# Nanobody replacements against an Elizabethkingia winged helix-turn-helix transcriptional regulator

The target is a winged helix-turn-helix transcriptional regulator from Elizabethkingia, possibly a single domain of it: MRTTSIIANKAINKESIYDRIIKGLTKIKKGSFRDIAEASGLSEQQVWKRLSELERMGMIEYTDEIRICKISGRSVGVWRLL

The starting nanobody, numbered sequentially like the target, is: QVQLVETGGGLVQTGGSLRLSCKASGRNFRIYSMGWFRQAPGKERDFVAKIIPIGGTTTYADSVKGRFTISRDNASNMVYLLMNNLKPEDTAVYYCAARLIVSDSYFRESDIDYWGQGTQVTVSS

The two are predicted to dock like this:
Amino acid sequence: MRTTSIIANKAINKESIYDRIIKGLTKIKKGSFRDIAEASGLSEQQVWKRLSELERMGMIEYTDEIRICKISGRSVGVWRLL
Amino acid sequence: QVQLVETGGGLVQTGGSLRLSCKASGRNFRIYSMGWFRQAPGKERDFVAKIIPIGGTTTYADSVKGRFTISRDNASNMVYLLMNNLKPEDTAVYYCAARLIVSDSYFRESDIDYWGQGTQVTVSS
């Protein structure tokens, strides 16, 4: 017989913005905030601030790698899973 | 990929204690919700406990609340299950489990991405 704690687990089933970002990064291994947004199905604005938050939580890291954004031509930093 | 190896099982008397360990190999341990399931002979594999990455929130099956404690050590890629006041009903194969999810979400058997091979716990009366 299953326990009531299994039922409690069912009550929490919203995938957070953090979960979507992490899953996106898992697919691409590393990327700029634009690459992550694309891989995660999120807007760049949804992703932008969350990356530093995830870094502070010890989930991702900012790398030495710089990429040139194909759209803006500007340098952007690259993130990866810790 | 992630490999999970459980240790610490054995035979213990009713009222006794055991600590199970789960060593996770592979990268990115910190982004997995980790937990334990158990399977008694002839029964389904049942949820025991989980610990999520964000906030370290723990959740327990009602049958083990107050007796079992799950913990994790991200530096060593370890998950632990401290089992106190063991009862014959706790006799089962205990499995370490991992799900790629950082927030508090489902941790049903069907949601698990990686399983350990299991370790036997036998509680004698």

All structures and outcomes here are computed predictions, not measurements.

## I31V

Does predicted binding get worse or better with I31V?

Better, most likely. In the binder's CDR1, Ile31 rests against the target's Ile22, Met59 and Leu81. Val31 keeps Ile22 and Met59 but lets go of Leu81, and the pose shifts. The shorter side chain may let the binder settle more comfortably on this hydrophobic patch. This mutant becomes the baseline, the best design so far, on which further replacements are made.

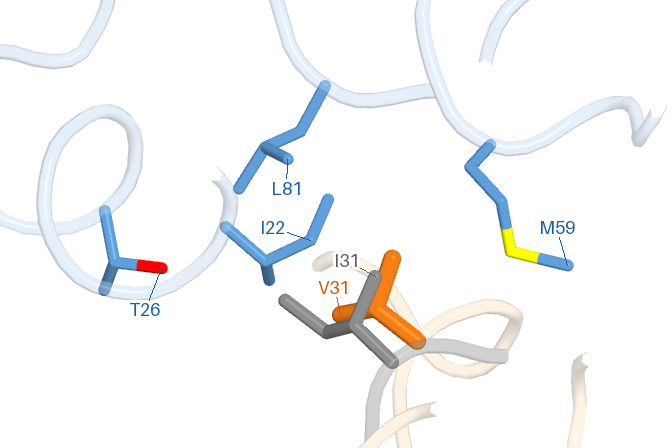
I31V beside target Ile22, Thr26, Met59 and Leu81, with the old side chain gray, the new one orange and target residues blue. The close-ups each come from a single predicted structure, whose polar contacts are dashed; the text counts only contacts that most of the models share.

## I54F/I101K

Should I worry that I54F/I101K might wreck binding?

Binding is predicted to worsen, so the baseline stays. In CDR2, Phe54 keeps isoleucine's contacts with target Tyr18 and Met57 and adds Glu15 and Met59. In CDR3, Lys101 gives up isoleucine's contact with target Glu15 but forms a salt bridge to Asp19. These apparent gains do not explain the decline.

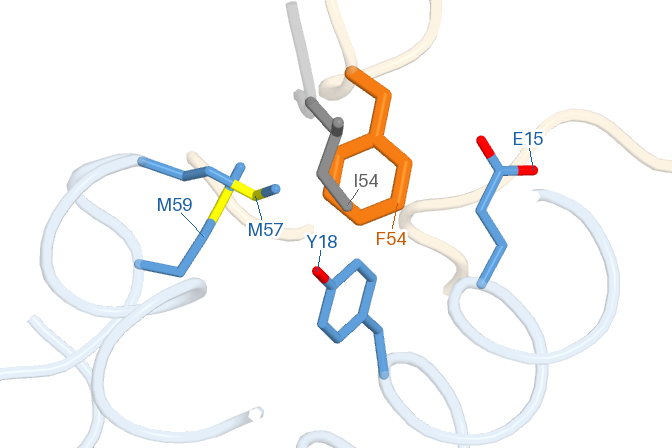
I54F with target Glu15, Tyr18, Met57 and Met59.

## R30F/S105N

Is R30F/S105N predicted to be favourable or unfavourable for binding?

Unfavourable, and it is set aside. Phe30 in CDR1 lies against target Leu82, as arginine does. In CDR3, Ser105 hydrogen-bonds to the backbone of target Lys14, whereas Asn105 only grazes Asn13, Lys14 and Glu15. That lost bond may matter, though the two replacements cannot be separated.

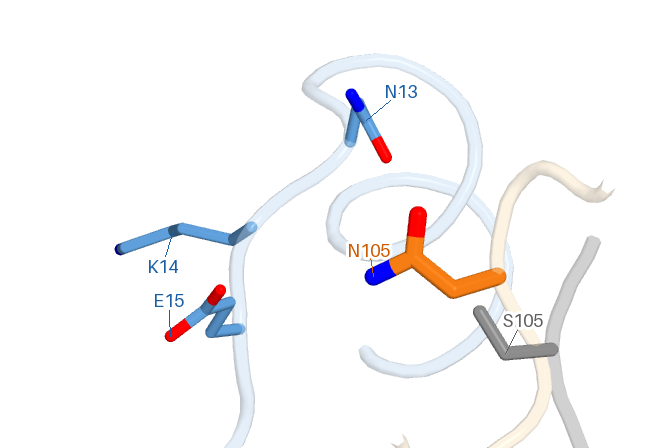
S105N with target Asn13, Lys14 and Glu15.

## R27K/D111S

Would you expect R27K/D111S to help the binder engage the target?

No, predicted engagement seems about the same. Neither position 27 in CDR1 nor 111 in CDR3 touches the target consistently, before or after. The binder's Arg99 no longer sits near the like-charged target Lys23, without evident benefit. The baseline is unchanged.

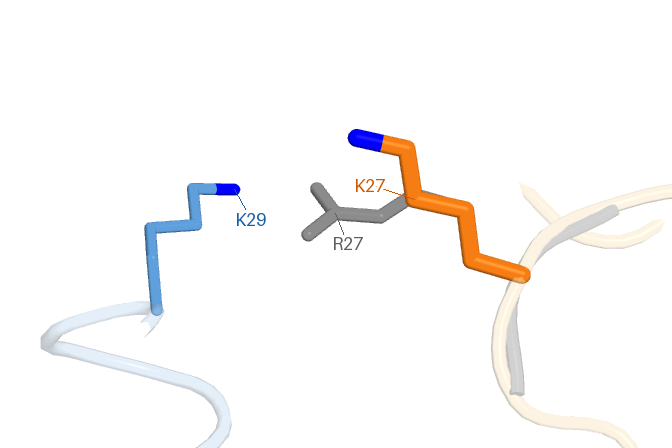
R27K with target Lys29.

## N28R/Y106M

Which way does predicted binding move with N28R/Y106M?

Toward worse, so neither is kept. Asn28 in CDR1 touches target Leu81 and hydrogen-bonds to the Leu82 backbone, while Arg28 retains only the Leu81 contact. In CDR3, Met106 loses tyrosine's contact with target Lys14, and the pose shifts. The missing hydrogen bond is a plausible cost, but it is not isolated here.

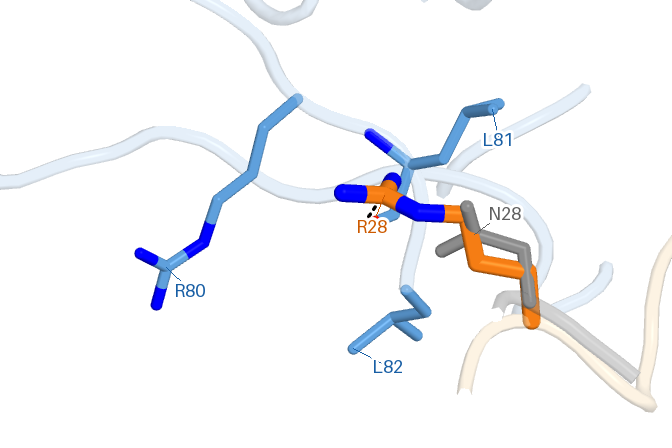
N28R with target Arg80, Leu81 and Leu82.

## R30P/S103E

Is there reason to fear for binding with R30P/S103E?

Yes, it is predicted to weaken, and the baseline holds. Pro30 merely brushes target Gly58, Met59 and Leu82, where arginine leans on Leu82. In CDR3, Ser103 hydrogen-bonds to target Ser16 and Asp19. Glu103 keeps the Ser16 bond and a backbone bond to Asp19, and touches Tyr18, but trades the side-chain bond to Asp19 for a nearby like charge. Repulsion may contribute, and the pose shifts.

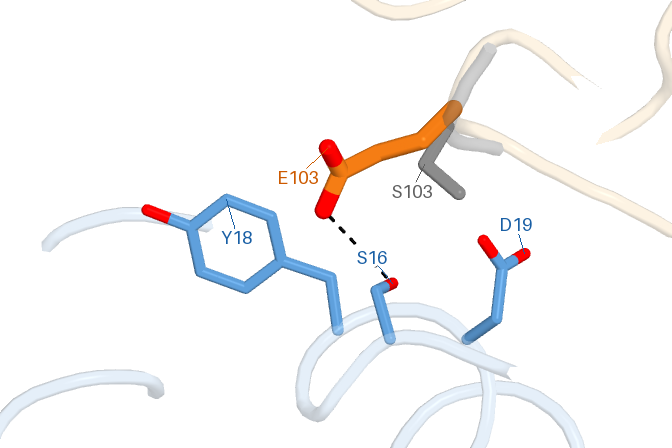
S103E with target Ser16, Tyr18 and Asp19.

## V102P/S103D

Does V102P/S103D count for or against predicted binding?

Heavily against, and it is dropped. Val102 in CDR3 nestles against target Tyr18, Asp19 and Ile22, and its backbone hydrogen-bonds to Asp19, as does that of Ser103. Proline has no backbone NH to donate, and aspartate could bring negative charge close to Asp19. The mutant has no reliable pose, so these remain possibilities.

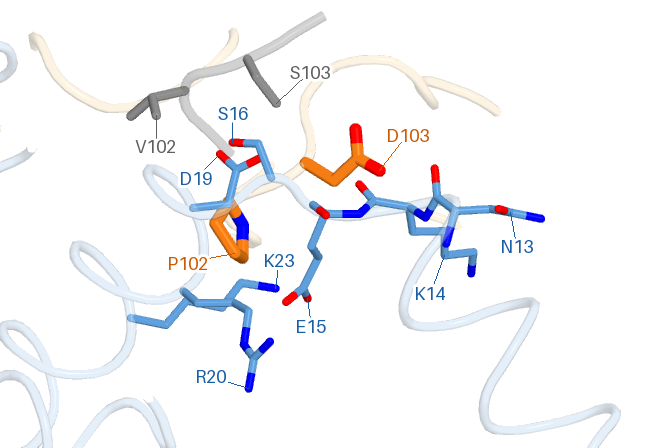
V102P/S103D laid onto the earlier design's pose, near target Ser16, Asp19 and Lys23.

## N28K

Should N28K help the binder hold the target?

No, it is expected to hinder, so Asn28 stays. Lys28 still touches target Leu81 but loses the hydrogen bond to the Leu82 backbone and lies near target Lys29. The binder's Arg27 also comes close to target Arg80. This lone replacement suggests that a neutral hydrogen-bonding side chain suits the site better than added positive charge.

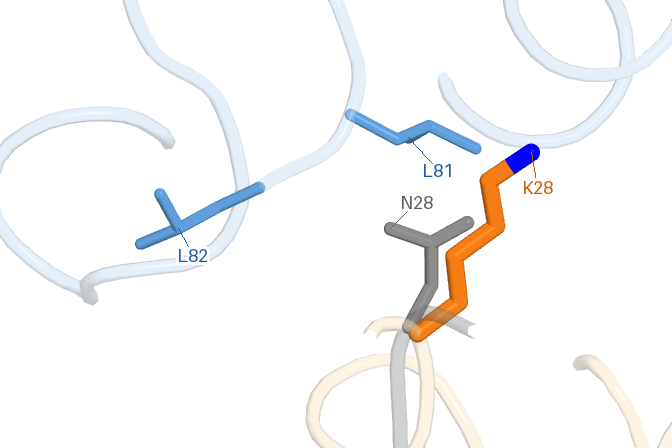
N28K with target Leu81 and Leu82, the old binder laid onto the new pose.

## N28T/R99F

Is binding predicted to improve or decline with N28T/R99F?

To decline sharply, leaving the baseline in place. The mutant removes Asn28, which bonds to the target's Leu82 backbone, and CDR3's Arg99, which sits near target Lys23. Removing that like charge might seem helpful, but no dependable pose emerges, and neither replacement can be singled out.

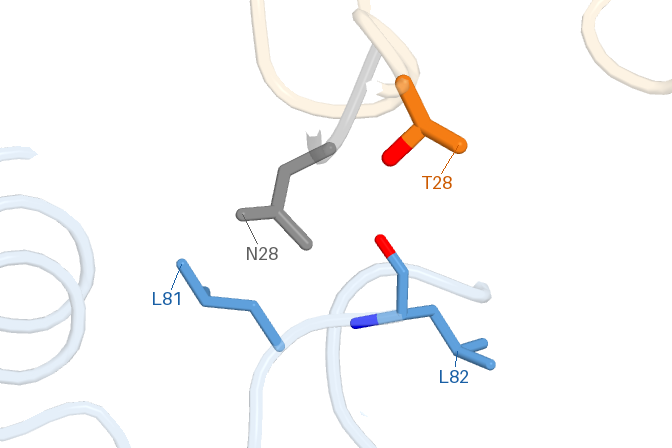
N28T laid onto the earlier design's pose, with target Leu81 and Leu82.

## I101G/Y106S

Could I101G/Y106S be bad news for binding?

No, it is predicted to enhance it, and this mutant becomes the baseline. Ile101 touches target Glu15 and Asp19, while Gly101 hardly reaches Asp19. Ser106 loses tyrosine's contact with target Lys14.

As the pose shifts, the binder's Val31 regains target Leu81, Leu100 meets Ile22, and Val102 exchanges packing on Tyr18 and Asp19 for Met59. Together, the smaller residues may let CDR3 sit better on the hydrophobic surface.

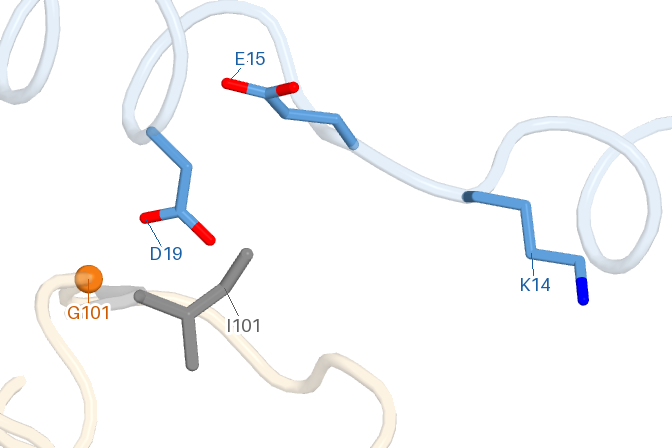
I101G with target Lys14, Glu15 and Asp19.

## L100Y/S103L

Is L100Y/S103L a favourable or unfavourable change in the predictions?

Strongly unfavourable, and it is discarded. Leu100 in CDR3 fits against target Ile22, Lys23 and Thr26, and Ser103 bonds to Asp19 through both backbone and side chain. Tyrosine may be too large, and leucine may crowd the acidic site, but without a trustworthy pose neither idea can be checked.

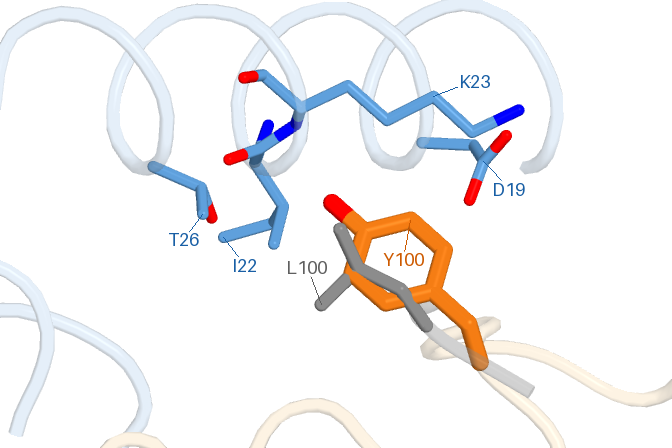
L100Y with target Asp19, Ile22, Lys23 and Thr26.

## V102P

Would V102P alone be expected to aid engagement?

No, it should hinder it in this baseline, and it is not kept. Pro102 preserves valine's contacts with target Ile22 and Met59 and touches Asp19, but loses the backbone hydrogen bond to Asp19. The binder's Val31 also leaves target Leu81. In this loop context, those losses seem to outweigh a new bond from binder Arg30 to the target's Gly58 backbone and a salt bridge from Arg99 to Asp19.

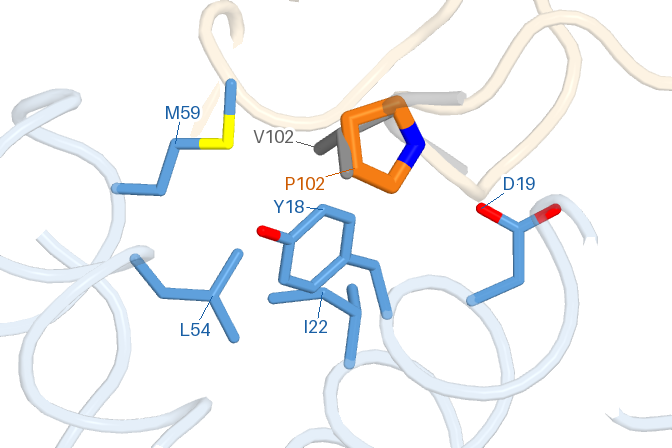
V102P with target Tyr18, Asp19, Ile22, Leu54 and Met59.

## T57R/V102P

Does predicted binding get worse or better with T57R/V102P?

Much worse, so the baseline stands. Pro102 again loses the backbone bond to target Asp19, while touching Tyr18, Asp19, Ile22 and Met59, and binder Arg99 again pairs with Asp19. Position 57 in CDR2 has no lasting target contact as threonine or arginine. The larger drop than with V102P alone implicates Arg57, though the contacts do not show why.

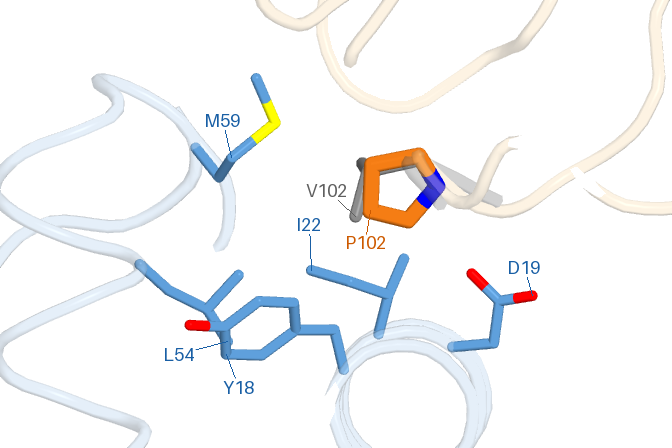
V102P in this double mutant, with target Tyr18, Asp19, Ile22, Leu54 and Met59.

## S103G

Should I be concerned about binding with S103G?

Yes, it is predicted to suffer, and the baseline is retained. Gly103 keeps the backbone bond to target Asp19 but lacks serine's hydroxyl for the side-chain bond. Neighbouring Val102 gains target Tyr18 and loses Ile22. With valine next door, nothing appears to make up for these losses.

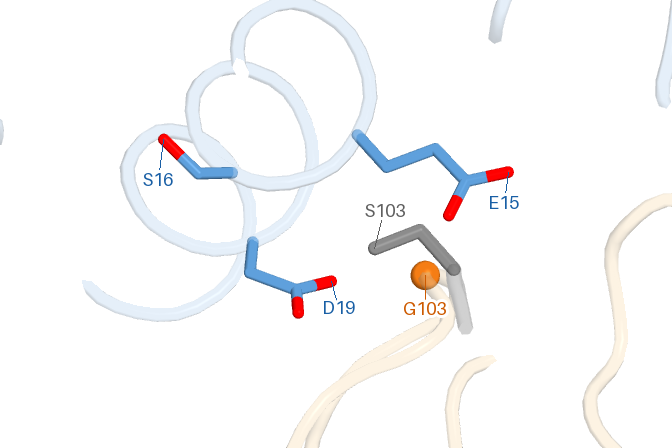
S103G with target Glu15, Ser16 and Asp19.

## V102P/S103G

Is V102P/S103G favourable or unfavourable for predicted binding?

Favourable, although each replacement alone fares worse, and this mutant becomes the baseline. Pro102 lies against target Tyr18, Asp19, Ile22 and Met59. Valine's backbone bond and serine's side-chain bond to Asp19 are gone, but Gly103 keeps its backbone bond.

Elsewhere, binder Arg99 forms a salt bridge with target Glu15, Asp104 forms one with Lys14, and Ser105 touches Glu15, while Val31 leaves Leu81 and Pro53 leaves Met59. Flexible glycine may accommodate rigid proline, allowing a loop shape that neither gives alone.

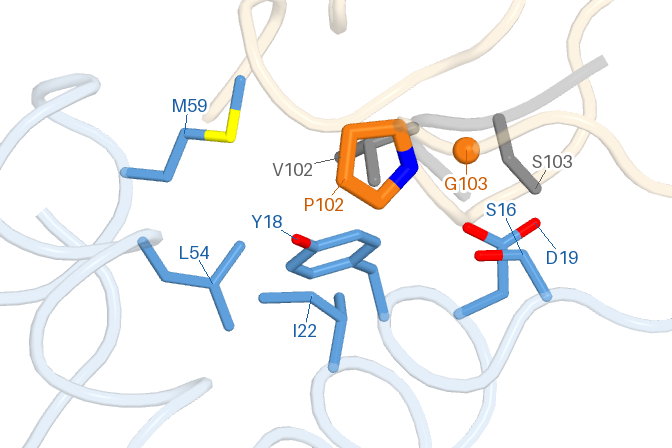
V102P/S103G with target Ser16, Tyr18, Asp19, Ile22, Leu54 and Met59.

## V31F/S106D

Would you expect V31F/S106D to improve engagement?

No, it is predicted to hinder it badly, and it is rejected. Phe31 extends beyond target Ile22 and Met59 to Tyr18, Asp19 and Leu54, but in a different pose. In the baseline, Ser106 bonds to the target's Lys14 backbone through both backbone and side chain, and Asp106 loses this hold. The bulky ring, the lost bonds or both may be responsible.

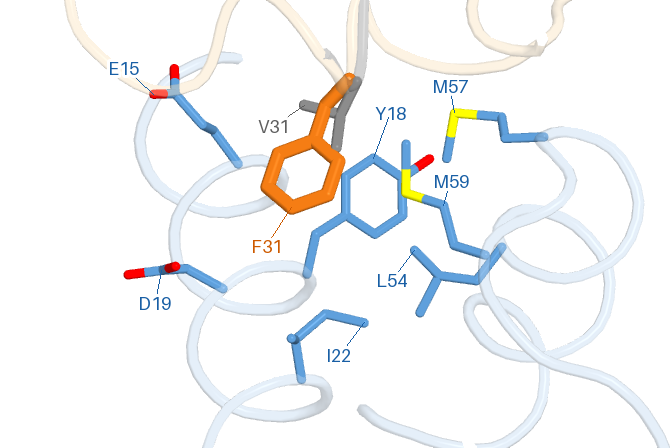
V31F with target Tyr18, Asp19, Ile22, Leu54 and Met59, the old binder laid onto the new pose.

## R99I/S105A

Is predicted binding stronger or weaker with R99I/S105A?

Far weaker, so the baseline remains. Arg99 pairs with target Glu15 despite lying near Lys23. Ser105 touches Glu15 and hydrogen-bonds to Asp19 and the Ser16 backbone. Isoleucine and alanine cannot supply these polar side-chain interactions, which is a plausible cause, though the mutant yields no credible pose.

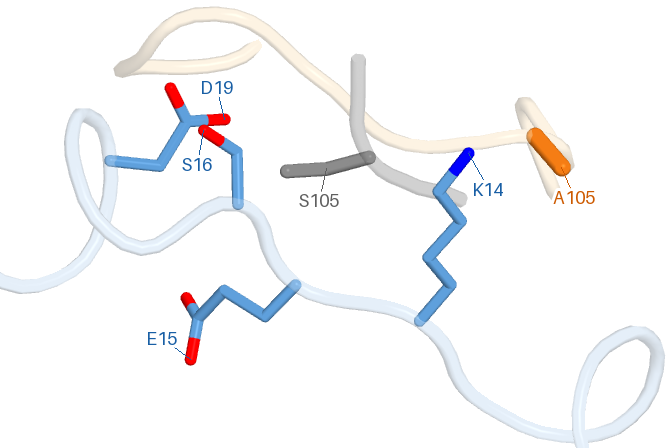
S105A laid onto the earlier design's pose, with target Lys14, Glu15, Ser16 and Asp19.

## G103T/S106G

Might G103T/S106G wreck binding?

Yes, it is predicted to worsen greatly, and it is not adopted. Thr103 keeps the backbone bond to target Asp19, adds hydrogen bonds to Ser16 and Asp19, and touches Tyr18. However, Gly106 loses the bonds to target Lys14, Asp104 loses its salt bridge there, and Pro102 leaves Tyr18. Binder Arg99 switches from Glu15 to Asp19. The local gains seem to come at the expense of the wider CDR3 arrangement.

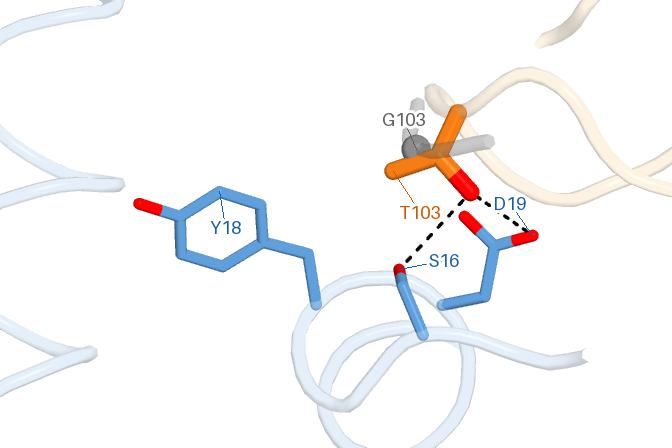
G103T with target Ser16, Tyr18 and Asp19.

## The resulting design

The best design overall carries I31V/I101G/V102P/S103G/Y106S: QVQLVETGGGLVQTGGSLRLSCKASGRNFRVYSMGWFRQAPGKERDFVAKIIPIGGTTTYADSVKGRFTISRDNASNMVYLLMNNLKPEDTAVYYCAARLGPGDSSFRESDIDYWGQGTQVTVSS

It is predicted to bind far better than the starting nanobody, with moderate confidence in the modelled interface.

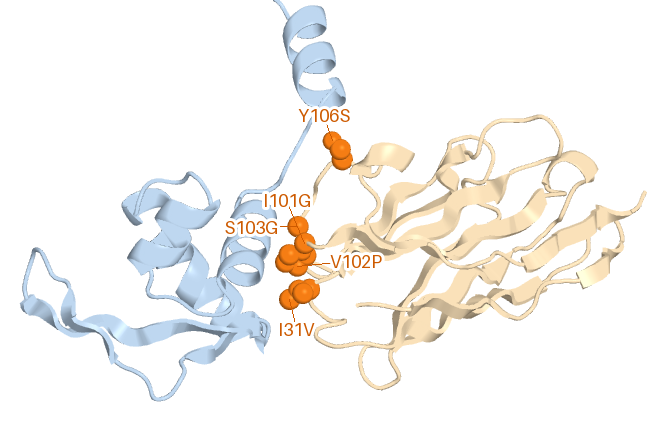
The final complex, with the target pale blue, the binder pale orange and side chains that differ from the start as orange spheres.

## What does this target want from a binder?

The predictions favor modest hydrophobic side chains over the target's Tyr18, Ile22, Met57 and Met59, supplied by binder Val31, Ile54, Leu100 and Pro102. Nearby, they favor neutral, polar Asn28, which bonds to the target's Leu82 backbone.

They also favor a CDR3 with glycine at 101 and with Pro102 and Gly103 introduced together. Its polar groups match the target's loop and adjoining helix: Arg99 pairs with Glu15, Asp104 with Lys14, the Gly103 backbone with Asp19, and Ser105 with Ser16 and Asp19. Ser106 bonds to the target's Lys14 backbone and Arg108 to its Ile12 backbone.

The predictions argue against positive charge at binder position 28. Mutants with aromatic rings at 31, 54 or 100, acidic or bulky residues at 103, or replacements of Arg99, Ser105 or Ser106 also fare worse, although each carries a second change. Extra contacts at one residue are a poor guide here, and the fit of the whole loop appears to matter more.